User: A lone isoleucine sits on a loop, surrounded by charged residues, at a site on a cysteine peptidase family C39 domain-containing protein from Weeksellaceae. How does a 63-residue minibinder meet this surface?

Target sequence: MIRGIKLHKGGGDATKSFAENAGIKIERWIIETRVFGQSKDYTCVATSLRMALDDKGIIKSGEYLAKALNTTEDGARIKDIPEALYNSYIDDVVAVFEDDIKFSKLLEKLEDGDKAIVSLRTDEFKGHAVVLEKVENGQVFLRDPLPMNQGGSYSMKLEDFEKIFNDKAVIIKK

Starting binder: MTDEEYRREYRRISDDLFREHDQALERRKRAGASPEELRKIADSQDEEFNATPGELRARYLAR

Predicted complex (target, then binder):
Amino acid sequence: MIRGIKLHKGGGDATKSFAENAGIKIERWIIETRVFGQSKDYTCVATSLRMALDDKGIIKSGEYLAKALNTTEDGARIKDIPEALYNSYIDDVVAVFEDDIKFSKLLEKLEDGDKAIVSLRTDEFKGHAVVLEKVENGQVFLRDPLPMNQGGSYSMKLEDFEKIFNDKAVIIKK
Amino acid sequence: MTDEEYRREYRRISDDLFREHDQALERRKRAGASPEELRKIADSQDEEFNATPGELRARYLAR
Repeated sequence: MIRGIKLHKGGGDATKSFAENAGIKIERWIIETRVFGQSKDYTCVATSLRMALDDKGIIKSGEYLAKALNTTEDGARIKDIPEALYNSYIDDVVAVFEDDIKFSKLLEKLEDGDKAIVSLRTDEFKGHAVVLEKVENGQVFLRDPLPMNQGGSYSMKLEDFEKIFNDKAVIIKK
Repeated sequence: MTDEEYRREYRRISDDLFREHDQALERRKRAGASPEELRKIADSQDEEFNATPGELRARYLAR
């Protein structure tokens, strides 16, 4: 079971994005969609969901979504996003969980305007969740609940992203 | 407070805030609040949630 990151137990730096904690070079990216930072070291899934819902004009707090996701101090699972939406009566968002999916296959499934909440991990850190905005010109563009309380929007090389992609995603249909 | 009493009180507080927050956001949206106004309310809800149920938990653990 994949959980959100616990920065302080893994030695992670809450003032850095997940990619920076993983030693990956990033390029900061100015984005028109909203970026939110996670307020606790275990709320990355709720915060990623908050960003995806905000894109659709659905405004919820991070803690409200964390409760809907049954988040504990060990985090939450992105697989629980569709059920959290259903139980929160959010009917106008179509969310599809993909398990054991390679990134190239995920990209084949994404239609124009779709976004995804993707699971990331490294050997050093528990799983993390971010919003996948797009892939363009060999760069993967993300909105990240880290840095804590700030969030970030940035891109990285596709080959670097594939090293940390955890083969799980939730597709958020346009 | 026993561990069981703490968990029961924390759940009660959490459930109450959960309902209140959902209702408050929906009321303000129907009343025409802008997305930015709603985001500010949501941020305030996070602060209230952390101050009430998280404060109780922090007090319990500090005993």

Advisor: All structures and outcomes here come from computation, not measurement. The binder's first helix runs past the target's Lys60, Tyr64 and Lys67. Its second covers that isoleucine, Ile59, and reaches the target's Arg34, Asp54 and Ser61 to Glu63. Each design is compared with the reference, the best binder so far.

User: What happens with the binder mutations Arg11Glu and Pro35Leu together?

Advisor: This design comes out ahead in the prediction and becomes the reference. Neither original residue holds a steady contact, nor does Glu11, but Leu35 in the second helix settles against the target's Gly57 and Ile59. That added nonpolar contact may explain the gain, though neither mutation is tested alone.

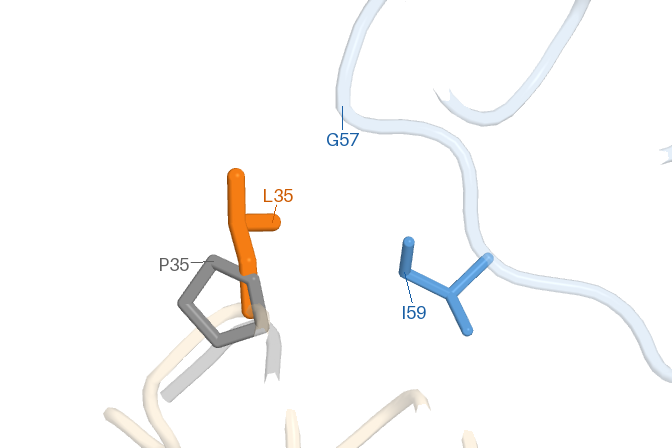
Pro35Leu beside Gly57 and Ile59, with the old side chain gray, the new one orange and target residues blue. Here and below, any dashes link polar atoms that lie close in one sampled model; the discussion ignores those that don't recur across predictions.

User: What about Leu38Phe?

Advisor: The predicted effect is strongly negative, so Leu38 stays. The leucine rests on the target's Ile59, whereas with phenylalanine the binder has no reliable modelled placement. The rigid ring may be too bulky here.

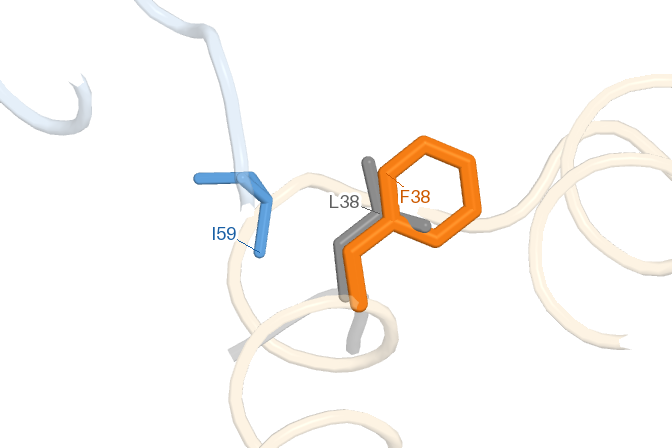
Leu38Phe with the target's Ile59.

User: And Phe18Leu, in the first helix?

Advisor: It comes out ahead in the prediction and is carried forward. Phe18 lies against the target's Tyr64 and Lys67. Leucine keeps both and adds Glu63, while the binder's Leu25 now meets the target's Lys60. The smaller, more flexible side chain probably lets the helix sit more snugly.

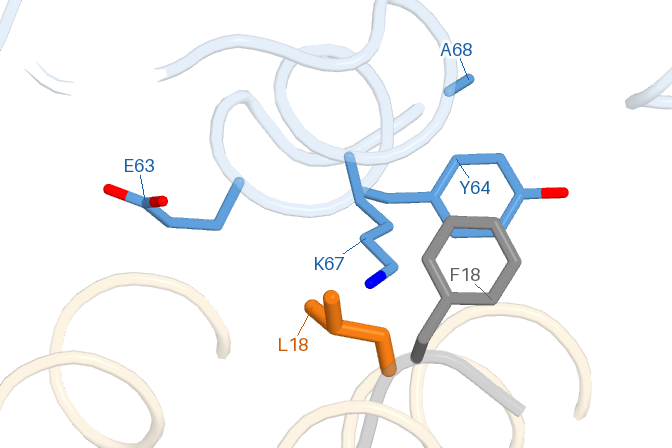
Phe18Leu with the target's Glu63, Tyr64, Lys67 and Ala68.

User: How do Leu25Lys and Ala42Val fare together?

Advisor: They come out far behind in the prediction and are dropped. Lys25 gains a hydrogen bond to the target's Ile59 backbone, but puts a positive charge beside Lys60, where leucine made nonpolar contact. Val42 touches the target's Ile59 as well as Ser61, and the binder's Asp46 loses its hydrogen bond to that serine. Repulsion, crowding or both could be responsible.

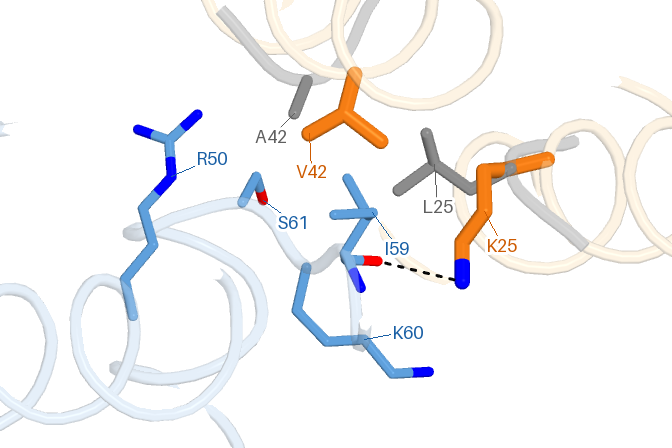
Ala42Val and Leu25Lys with the target's Arg50, Ile59, Lys60 and Ser61.

User: What does Glu11Asp do?

Advisor: The predicted effect is neutral, and Glu11 remains. Glutamate has no steady partner in the reference and aspartate only grazes the target's Lys67, so little seems to depend on this acid's length.

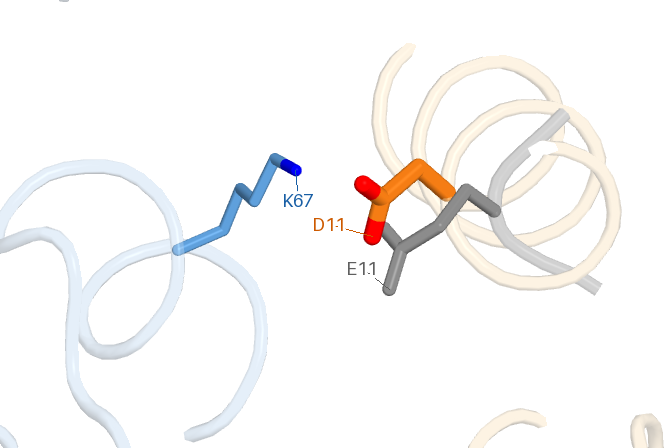
Glu11Asp near the target's Lys67.

User: And Asp43Ser?

Advisor: The design comes out level with the reference, which is unchanged. A salt bridge to the target's Arg50 becomes a hydrogen bond, suggesting that a neutral polar partner is enough for this arginine.

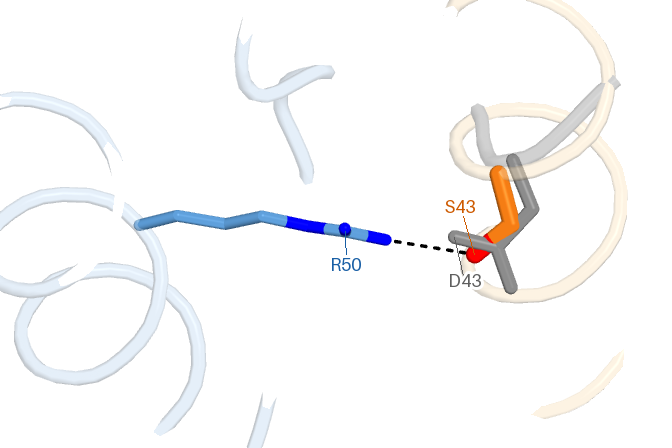
Asp43Ser with the target's Arg50.

User: What comes of Leu18Arg with Arg39Lys?

Advisor: The predicted effect is large and negative, so neither is kept. Of leucine's three target partners, Arg18 retains only Lys67, itself positively charged. Lys39 loses arginine's salt bridge to the target's Asp54 and its contact with Phe36, though it touches Ile59. The binder's Asp15 and Asp22 also lose their salt bridges. With both helices disturbed, the cost cannot be assigned to one mutation.

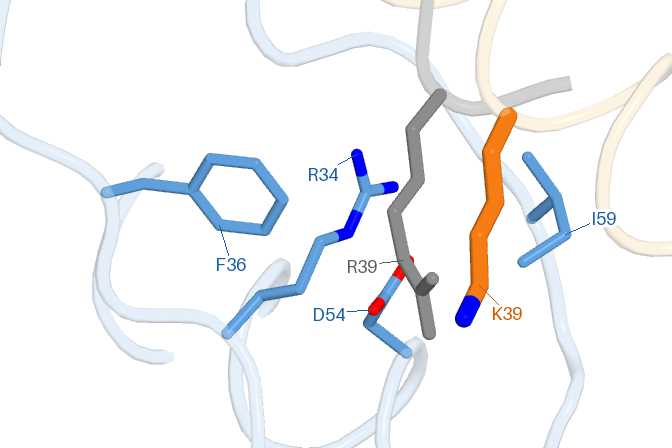
Arg39Lys with the target's Arg34, Phe36, Asp54 and Ile59.

User: How does Asp15Val compare?

Advisor: It ties with the reference in the prediction, and Asp15 stays. Valine gives up the salt bridge to the target's Lys67 and hardly reaches it, so that charge pair appears dispensable.

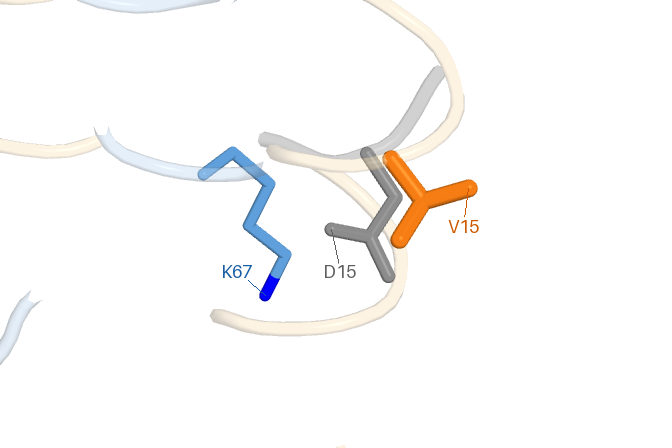
Asp15Val near the target's Lys67.

User: What about Lys29Arg plus Glu47Ala?

Advisor: The prediction barely moves, and the reference stands. Lys29 only brushes the target's Gly57, while Arg29 and both residues at binder position 47 lack steady contacts. The binder's Glu26 loses its salt bridge to the target's Lys60 at no evident net cost.

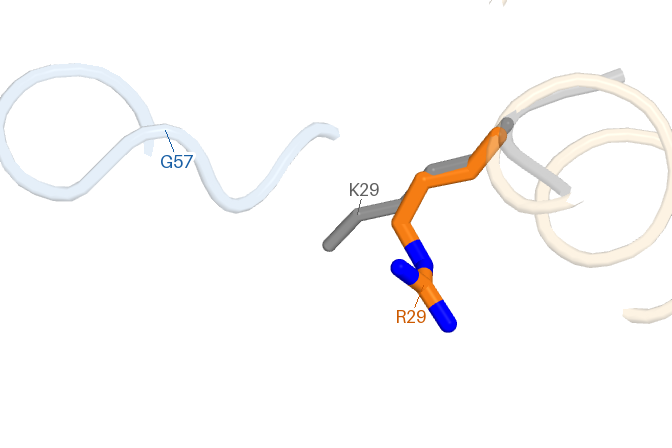
Lys29Arg near the target's Gly57.

User: And Ala42Ile?

Advisor: This design falls far behind in the prediction and is set aside. Alanine touches only the target's Ser61, while isoleucine also presses on Ile59 and Lys60. As in the valine design, the binder's Asp43 and Asp46 gain salt bridges, but its Glu36 loses the target's Arg34 and its Arg39 loses Phe36. The shared pattern suggests that a branched side chain here pushes the helix out of position.

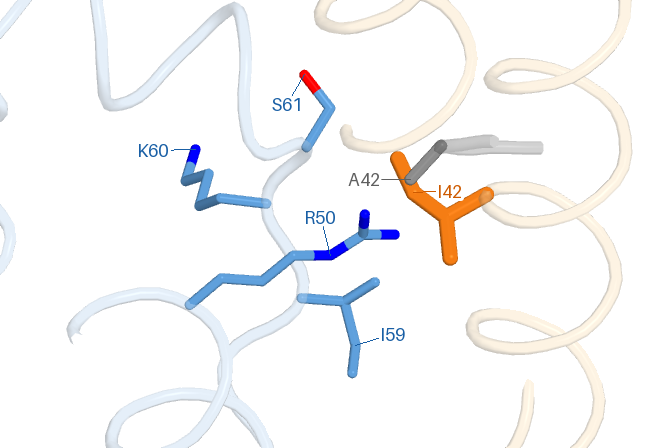
Ala42Ile with the target's Arg50, Ile59, Lys60 and Ser61.

User: What do Asp15Glu and Glu36Thr do together?

Advisor: Their predicted effect is negligible, and neither is adopted. Glu15 preserves the salt bridge to the target's Lys67 and also lies against it, while Thr36 gives up the bridge to the target's Arg34. Either both changes are minor or they offset each other.

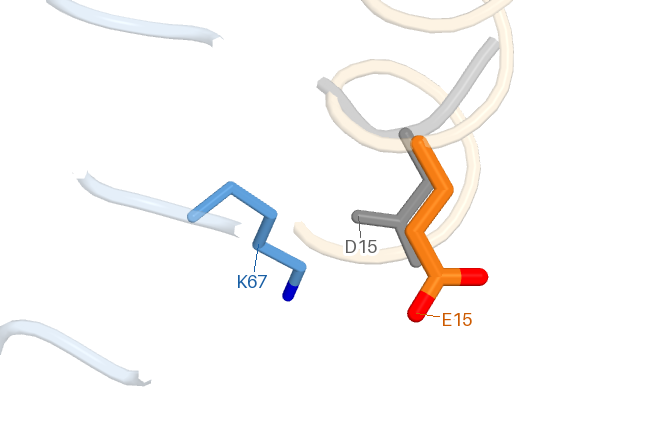
Asp15Glu with the target's Lys67.

User: How about Phe49Tyr?

Advisor: It comes out even in the prediction, so Phe49 remains. Both rings lie against the target's Glu63, and the added hydroxyl finds no steady hydrogen bond to the target.

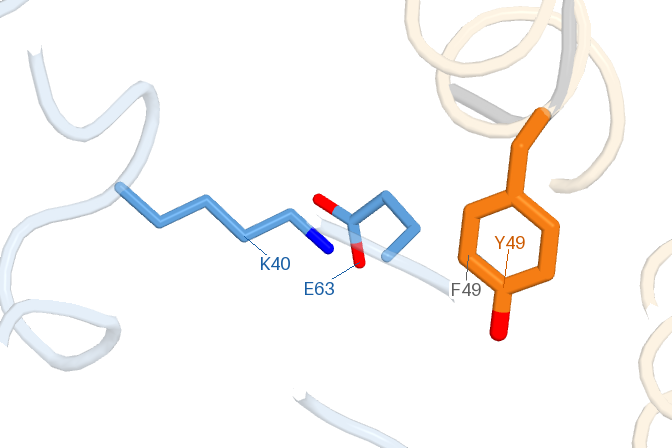
Phe49Tyr with the target's Lys40 and Glu63.

User: And Glu36Asp with Asn50Arg?

Advisor: The predicted effect is neutral, leaving the reference as it is. The shorter Asp36 still pairs with the target's Arg34. At binder position 50, arginine trades a hydrogen bond to the target's Lys40 for a salt bridge to Glu63, apparently a fair exchange.

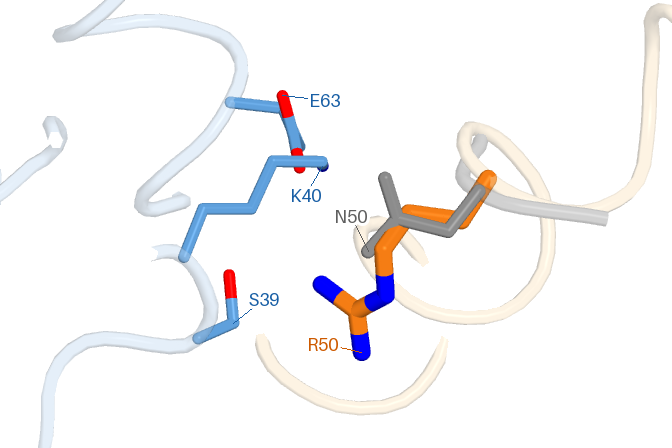
Asn50Arg with the target's Ser39, Lys40 and Glu63.

User: What happens with Pro53Ala?

Advisor: The predicted effect is positive, and this becomes the reference. Neither residue has a steady target contact, so direct interactions do not explain it. Proline lacks the backbone hydrogen that a helix uses for hydrogen bonding, and alanine may steady the second helix. Elsewhere, the binder's Ser14 gains a hydrogen bond to the target's Lys67, and its Asn50 settles against Glu63.

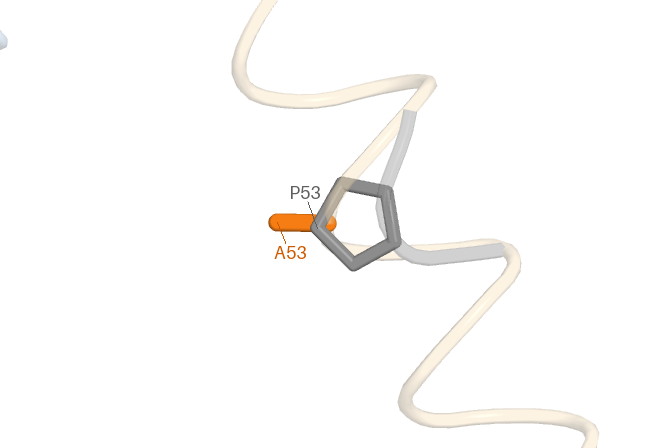
Pro53Ala, with no target residue near enough to be drawn.

User: What about Lys29Asn and Arg39Phe?

Advisor: The pair comes out behind in the prediction and is not retained. Asn29 loses only a glancing touch on the target's Gly57. Phe39 still lies against the target's Arg34 and Phe36, but loses Ile59 and the salt bridge to Asp54. That bridge also disappears in the lysine design, which points to position 39, although neither design isolates it.

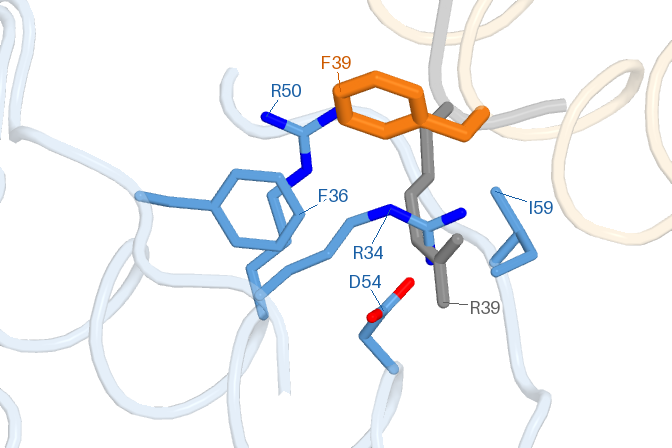
Arg39Phe with the target's Arg34, Phe36, Arg50, Asp54 and Ile59.

User: How does Asn50Trp fare?

Advisor: It is level in the prediction, so Asn50 stays. Tryptophan gives up the hydrogen bond to the target's Lys40, forms one to Glu63 and lies against both Glu63 and Ser39. There seems to be room for a large ring, but no reward.

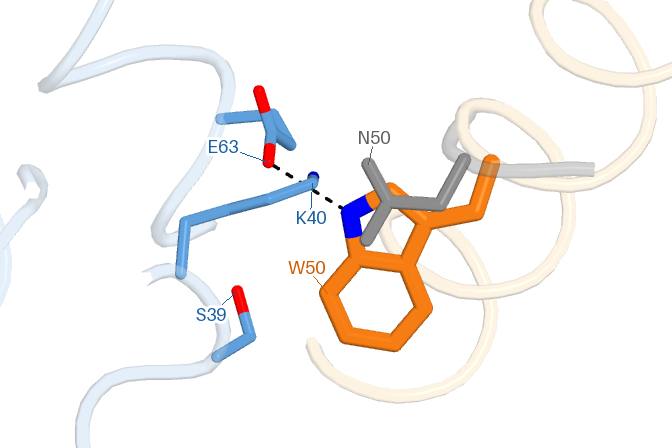
Asn50Trp with the target's Ser39, Lys40 and Glu63.

User: And Asn50Asp?

Advisor: The predicted effect is again neutral, and the reference holds. The hydrogen bond to the target's Lys40 becomes a salt bridge, but the new negative charge sits near Glu63. Attraction and repulsion may cancel.

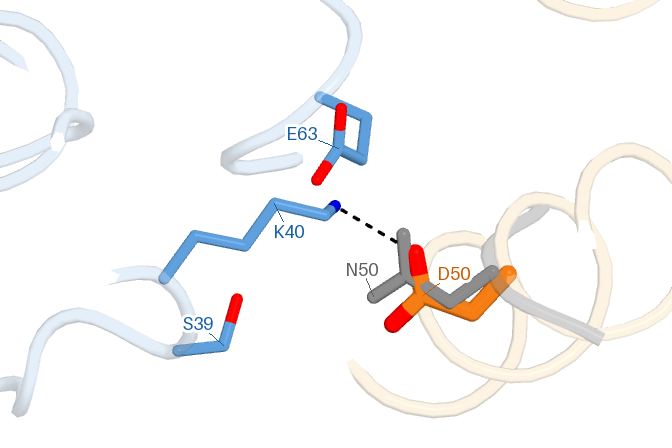
Asn50Asp with the target's Ser39, Lys40 and Glu63.

User: Which design is best overall?

Advisor: The one carrying Arg11Glu, Phe18Leu, Pro35Leu and Pro53Ala. It comes out far ahead of the start in the prediction, with a confidently modelled interface in which Glu11 also pairs with the target's Lys67.

Final binder: MTDEEYRREYERISDDLLREHDQALERRKRAGASLEELRKIADSQDEEFNATAGELRARYLAR

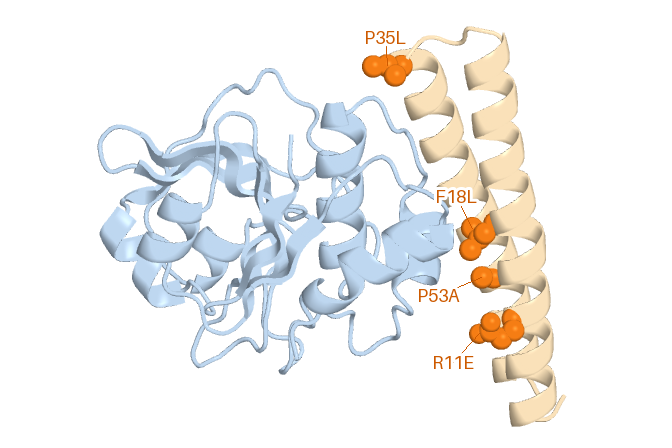
The final complex, with the target pale blue, the binder pale orange and side chains that differ from the start as orange spheres.

User: So what does this target want from a binder?

Advisor: The predictions favor a close fit around the target's Ile59 to Ser61, with leucines at binder positions 35 and 38 and a small alanine at 42. On the first helix they favor Leu18 against the target's Tyr64 and its neighbors, with Leu25 against Lys60. Arginine appears to suit binder position 39, where it reaches the target's Asp54, and alanine is preferred to proline at 53.

The binder's Asp22 pairs with the target's Lys60, and its Asp46 hydrogen-bonds to Ser61 and the following backbone, though neither is tested by mutation. Binder positions 15, 36, 43 and 50 tolerate substitution, and extra contacts there bring no predicted gain.

The predictions argue most directly against an aromatic ring at 38 and branched bulk at 42. Positive charges at 18 or 25, beside the target's lysines, and replacements for Arg39 also look unfavorable, though that evidence comes only from paired mutations.